Mutations in a nanobody designed against a gammaproteobacterial carrier domain

The target was a carrier domain-containing protein from Gammaproteobacteria.

Target sequence: MTQLNAILVANKIKEIISERLDLDIPISGINETAGLASEVGVDSIGFIELKFQCEEEFKIQIDEEEFVPEHFFSVHTLSSFIIEKSGALQQ

Starting nanobody, numbered sequentially: QVQLVESGGGLVQAGGSLRLSCAASGSDLSSQVVGWYRQAPGKQRELVAAIFPRIPDLYADSVKGRFTLSRDNAKNTVYLQMNSLKPEDTAVYYCNVGFRRQYWGQGTQVTVSS

Backbone model:
């Protein structure tokens, strides 16, 4: 059982994207399954900031091997990764 | 250097099936997230489905249960099997790969007549 609520994690990620990445997109405009690069418009600098903000917000460390498109494709995939990572850290 | 070529589009009646292919050179698709997108006239491009190296495939709600992704690593190709096609599936379909640098194919037209 993870300690993080999937709804809360996804909503926090949308907040980071909308408010902290210098994108002109409201939270309501971010579909959970939309491609962050291809549809939302997160660029290379934005992904580095997103990684940093998620590490700080969720108290995790995202290794270089984990900073990959599989995890950062969408809000959905990123929230799933964060929840899994948080559960692994409790062990 | 990375090149993507979509194929398999065409004209089909409602209820029919098509299989789209996305063949790549210059990049190994087995380690990539491959997305299928579609754009109908006058509409924004939307995600249809994405295949991942190690996590479950992602499908748009409008295509779940009708569309299926698969991968042939020996041919460096990703397939989109489209069953039970509807007129609203009519669009140009594109495949996409990449993370920070995005690569797109030229698109393949799918037309579903009623």

All structures and effects described here were predicted by a structural model and, though plausible, have not been verified by experiment.

Round 1 introduced V33Y, F52Y and F99V into the nanobody. Val33 in CDR1 had touched target Pro69, Glu70 and Phe73, and Phe52 in CDR2 target Glu70, Phe73 and Thr77. Phe99 in CDR3 had rested on a hydrophobic patch of target Phe47, Phe67, Val68, Pro69 and Phe72. The variant scored below the starting design, which remained the parent sequence. It could not be placed reliably, but valine may have underfilled the patch, or tyrosine crowded position 33.

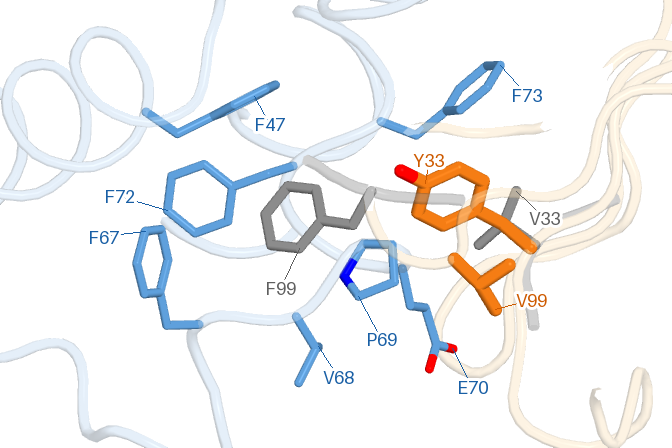
F99V and V33Y overlaid on the parent pose near target Phe47, Pro69 and Phe73, with old side chains gray, new ones orange and target residues blue. The close-ups each come from a single predicted structure, whose polar contacts are dashed; the text counts only contacts that most of the models share.

Round 2 combined F52L with I55R in CDR2. Phe52 had lain against target Glu70, Phe73 and Thr77, while Ile55 touched Glu70 and Thr77 and shared a backbone hydrogen bond with Glu70. The modelled interaction got weaker. No dependable pose emerged, though lost nonpolar packing may have outweighed any attraction between arginine and the glutamate.

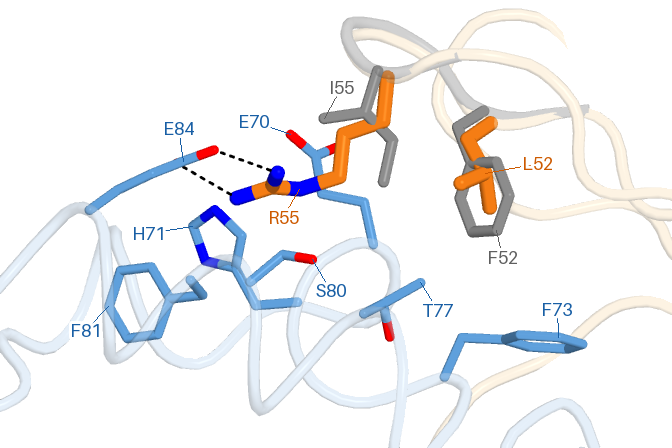
I55R and F52L beside target Glu70, Phe73 and Thr77.

In round 3, P53Y replaced a CDR2 proline touching target Glu70, and R100N a CDR3 arginine touching target Ser44 and Phe67. This pair scored below the parent sequence. Its contacts were uncertain; proline may have been shaping the loop, and asparagine offers little carbon surface to a phenyl ring.

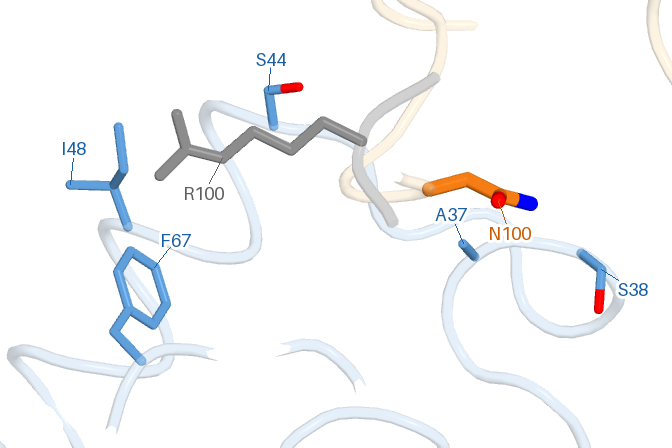
R100N near target Ser44, Ile48 and Phe67.

Round 4 brought S31I, Q32E, R54K and R100L. Ser31 and Gln32 in CDR1 had made no lasting contact, Arg54 had formed a salt bridge and a backbone hydrogen bond with target Glu70, and Arg100 had leaned on target Ser44 and Phe67. The modelled interaction got stronger, and the variant became the parent sequence. Leu100 kept both contacts and added target Phe47, Lys54 retained only the hydrogen bond, Glu32 grazed target Pro69, and Ile31 still had no steady partner. A better hydrophobic match at position 100 was a plausible cause, although it was not tested alone.

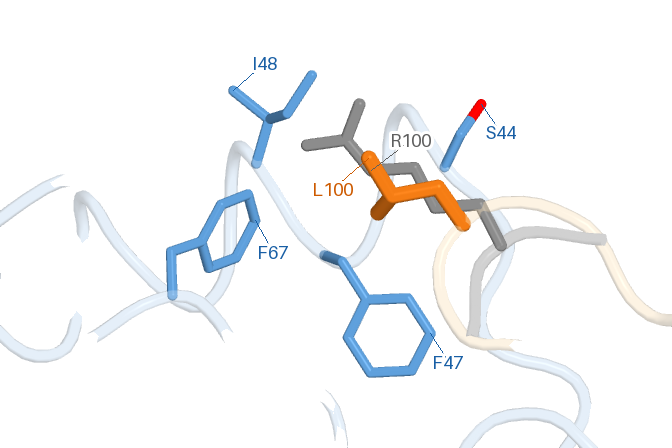
R100L among target Ser44, Phe47, Ile48 and Phe67.

Round 5 applied the reversions E32Q, K54R and L100R. Glu32 had brushed target Pro69, Lys54 had bonded to target Glu70, and Leu100 had met target Ser44, Phe47 and Phe67. The result scored far below the parent sequence and had no reliable pose. Since only S31I remained, the preceding gain evidently needed at least one of the other three mutations.

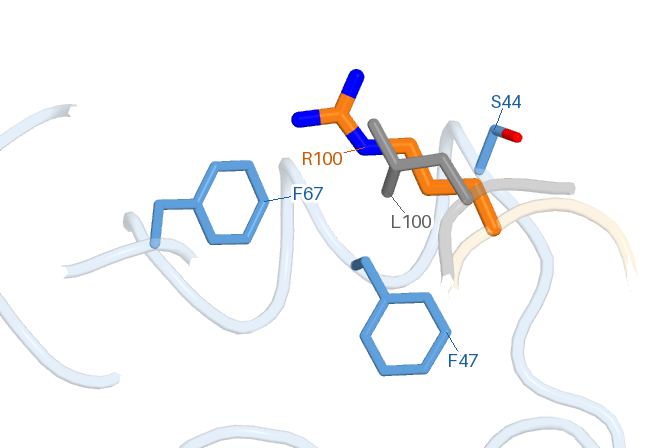
L100R facing target Ser44, Phe47 and Phe67.

Round 6 altered CDR3 with F99M and L100F. Phe99 had covered target Phe47, Phe67, Val68, Pro69 and Phe72, with Leu100 alongside on Ser44, Phe47 and Phe67. The variant scored above the parent sequence and replaced it. Met99 preserved the patch contacts, Phe100 kept target Ser44 and Phe67 but lost Phe47, and nanobody Gln102 gained target Ser38. Flexible methionine may have let the loop settle better, but the contacts did not clearly explain the gain.

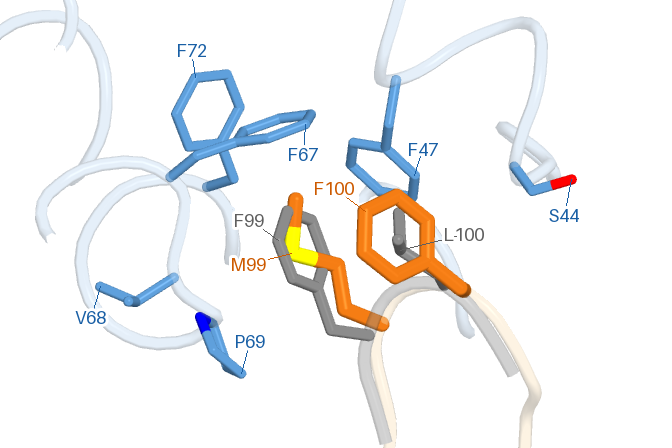
F99M and L100F against target Ser44, Phe47, Phe67 and Phe72.

In round 7, F52I and I55Y changed two residues lying against target Glu70, with Phe52 also reaching target Phe73 and Thr77. The modelled interaction became much weaker. With the pose unresolved, losing the flat ring at 52 and adding bulk at 55 were both possible causes.

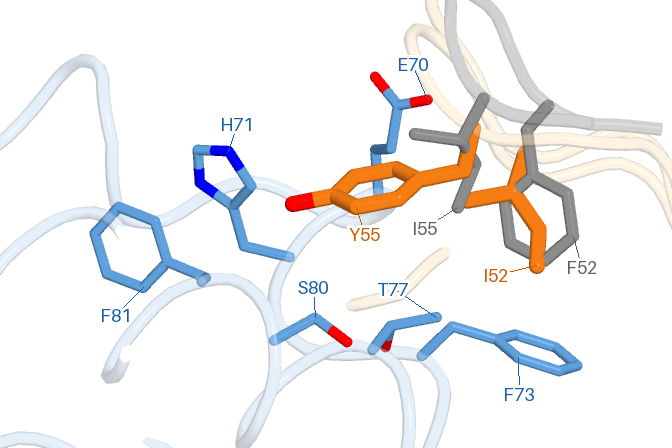
I55Y and F52I overlaid on the parent pose near target Glu70, Phe73 and Thr77.

Round 8 tested A50Q, F100T and Q102I. Ala50 in CDR2 had just reached target Phe73, Phe100 had touched target Ser44 and Phe67, and Gln102 in CDR3 target Ala37 and Ser38. Together the mutations scored far below the parent sequence. New contacts could not be assigned, but threonine probably covered less of Phe67, and glutamine may have lacked room at 50.

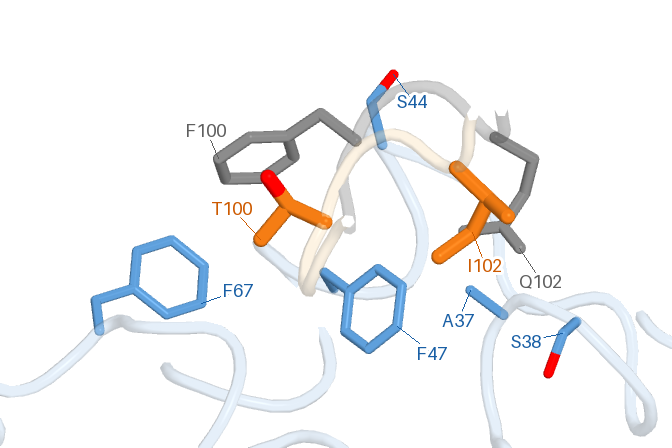
F100T and Q102I overlaid on the parent pose near target Ala37, Ser38, Ser44 and Phe67.

Round 9 comprised F52R, F100S and Q102I. The two nanobody phenylalanines had each met a target ring, Phe73 and Phe67 respectively, and Gln102 had adjoined target Ala37 and Ser38. A much weaker modelled interaction followed, without a trustworthy pose. Exchanging both aromatic side chains for polar ones likely removed hydrophobic packing in two loops at once.

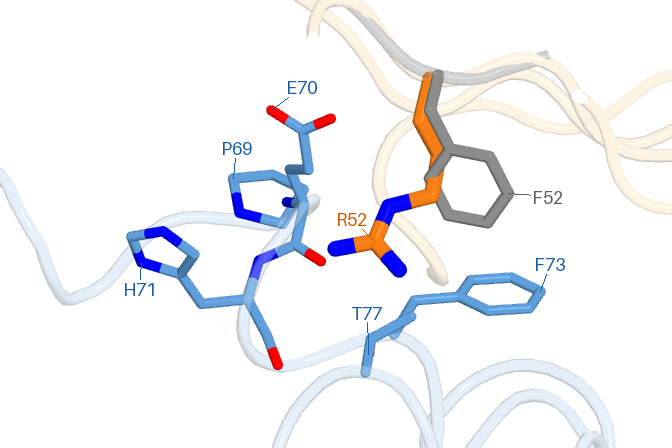
F52R overlaid on the parent pose near target Glu70, Phe73 and Thr77.

The round 10 mutations were I55R, L58I and Q102E. Ile55 had contacted target Glu70, Leu58 in CDR2 target Thr33, and Gln102 target Ala37 and Ser38. The variant scored far below the parent sequence, and its placement was uncertain. Arginine may again have suited position 55 poorly, or the new glutamate may have been repelled by target Glu39.

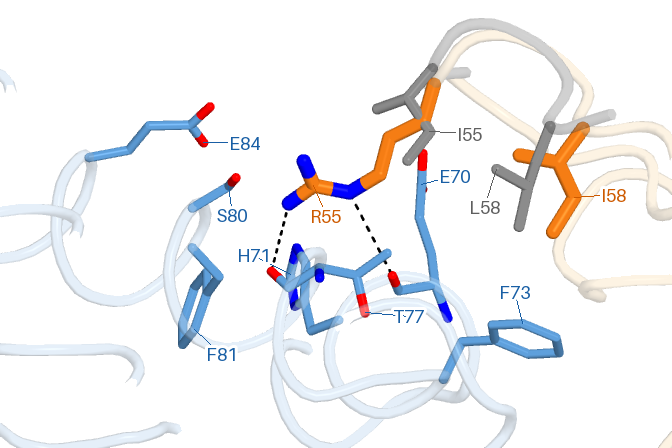
I55R and L58I, with target Glu70, Phe73 and Thr77.

Round 11 paired P53V with N96D. Pro53 had rested on target Glu70, while Asn96 in CDR3 only skimmed target Ser38. The modelled interaction weakened sharply. No firm structure showed why, but a looser CDR2 or an added negative charge facing an acidic target could have contributed.

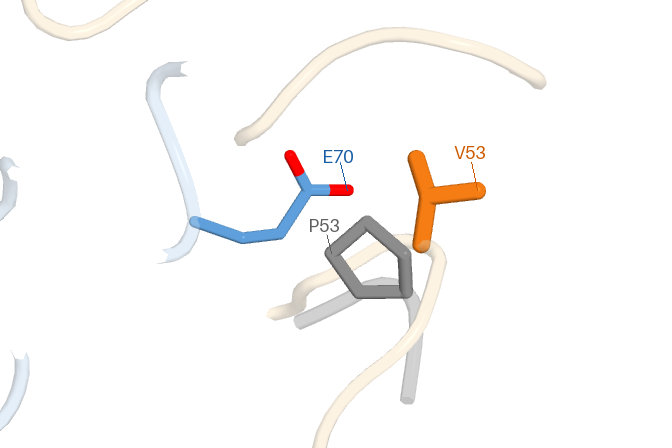
P53V next to target Glu70.

Round 12 made K54S, I55V, F100D and Q102D. Lys54 and Ile55 had shared backbone hydrogen bonds with target Glu70, Phe100 had touched target Ser44 and Phe67, and Gln102 target Ala37 and Ser38. This combination scored far below the parent sequence and could not be positioned with confidence. Aspartate is costly to bury against a phenyl ring, and the shift toward negative charge probably disfavored this acidic surface.

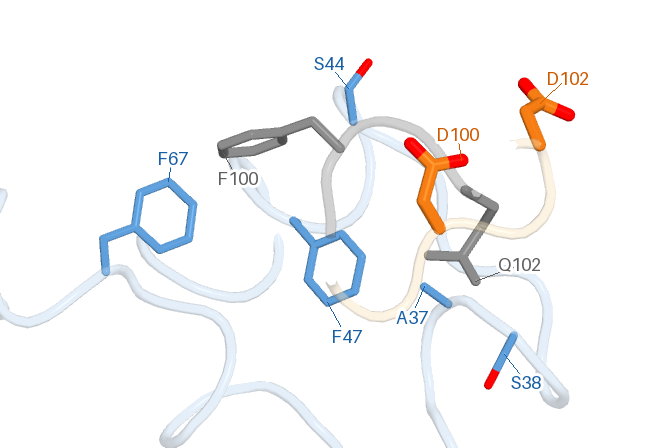
F100D and Q102D overlaid on the parent pose near target Ala37, Ser38, Ser44 and Phe67.

Round 13 introduced V33D, I55T and N96D. Val33 had sat against target Pro69, Glu70 and Phe73, Ile55 against Glu70, and Asn96 marginally against target Ser38. The modelled interaction got far weaker. Although the pose was undetermined, Asp33 would presumably have put a carboxylate beside both nonpolar residues and the like charge of Glu70.

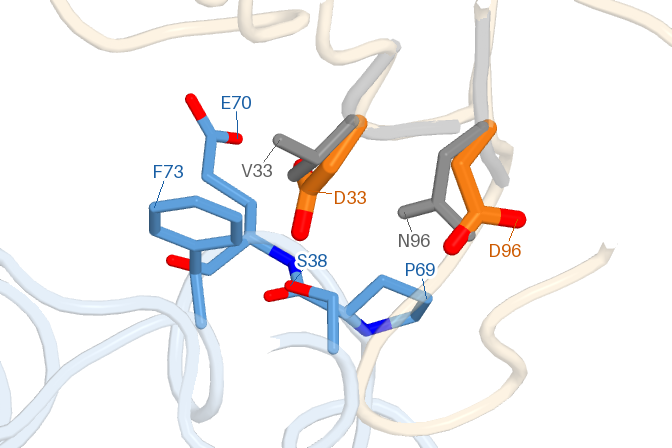
V33D and N96D overlaid on the parent pose near target Ser38, Pro69, Glu70 and Phe73.

In round 14, P53A and I55V trimmed two CDR2 residues that had touched target Glu70. The pair scored far below the parent sequence, with no dependable pose. Both replacements were nonpolar, suggesting that the loop also needed proline's rigidity, a longer side chain at 55, or both.

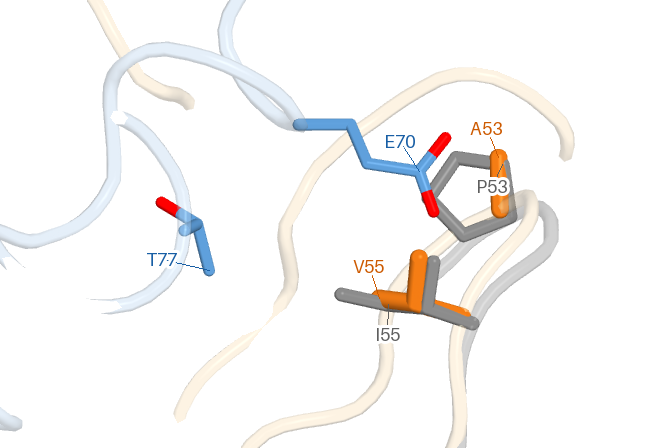
I55V and P53A overlaid on the parent pose near target Glu70 and Thr77.

Round 15 tested M99R and F100N. Met99 had occupied the patch around target Phe47, Phe67 and Phe72, and Phe100 had bordered it at Ser44 and Phe67. The modelled interaction was much weaker, and no contacts could be trusted. Charged and polar groups would probably have shed water there without finding enough partners in return.

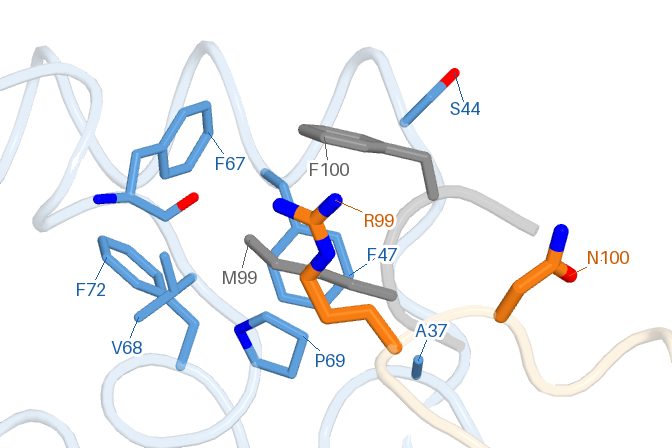
M99R and F100N overlaid on the parent pose near target Phe47, Phe67 and Phe72.

Round 16 combined F52Y, I55L and F100M. Phe52 had touched target Glu70, Phe73 and Thr77, Ile55 target Glu70, and Phe100 target Ser44 and Phe67. The modelled interaction strengthened, and all three mutations entered the parent sequence. Tyr52 kept the ring's contacts, Leu55 held the backbone hydrogen bond and reached target Thr77, and Met100 added target Ile48. The broader packing likely helped, though no single mutation could be credited. Tolerance of Tyr52 here suggested that V33Y or F99V had caused the loss in round 1.

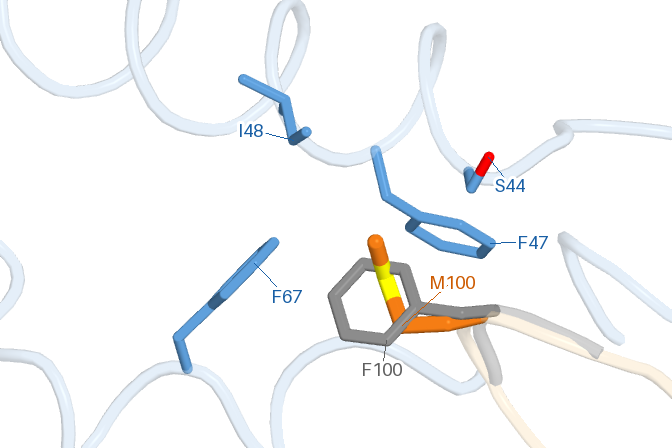
F100M among target Ser44, Phe47, Ile48 and Phe67.

Round 17 paired V33I with K54N. Val33 had fitted against target Pro69, Glu70 and Phe73, and Lys54 had shared a backbone hydrogen bond with Glu70. The variant scored far below the parent sequence and lacked a reliable pose. Isoleucine may have overfilled a tight site, or a positive charge near Glu70 may have mattered even without a salt bridge.

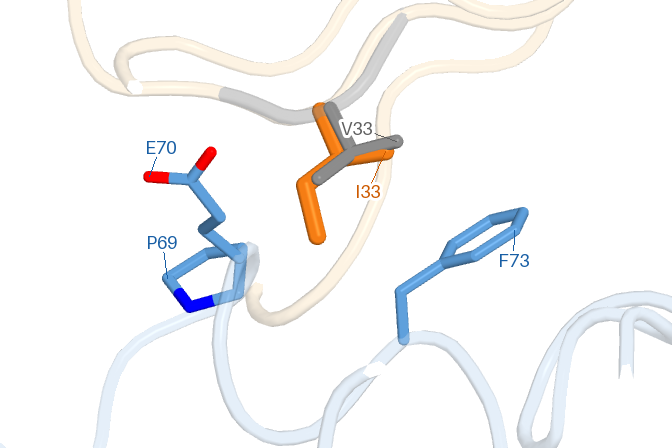
V33I overlaid on the parent pose near target Pro69, Glu70 and Phe73.

The best design came from round 16 and differed from the start by S31I, Q32E, F52Y, R54K, I55L, F99M and R100M. It scored far above the starting nanobody, and its interface was predicted with moderate confidence.

Final sequence: QVQLVESGGGLVQAGGSLRLSCAASGSDLSIEVVGWYRQAPGKQRELVAAIYPKLPDLYADSVKGRFTLSRDNAKNTVYLQMNSLKPEDTAVYYCNVGMMRQYWGQGTQVTVSS

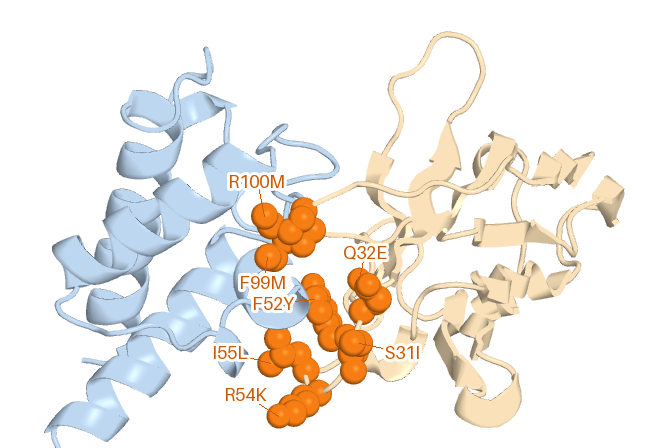
The final complex, with the target pale blue, the nanobody pale orange and side chains that differ from the start as orange spheres.

The predictions favored a binder that covered two neighboring, largely nonpolar sites. Around target Phe47, Phe67 and Phe72, they preferred sizeable hydrophobic residues at CDR3 positions 99 and 100, both methionine in the best design. Around target Glu70, Phe73 and Thr77, they favored a compact valine at nanobody position 33, an aromatic ring at 52, proline at 53, lysine at 54, and leucine or isoleucine at 55, the last two positions sharing backbone hydrogen bonds with Glu70. Nanobody Gln102 and the unmutated framework residues Tyr37 and Trp104 met target Ser38, with Tyr37 supplying a hydrogen bond. The predictions disfavored short or polar residues at 99 and 100, loss of the ring at 52, and new acidic residues at 33, 96, 100 or 102. Because mutations always came in groups, each of these preferences remained an inference.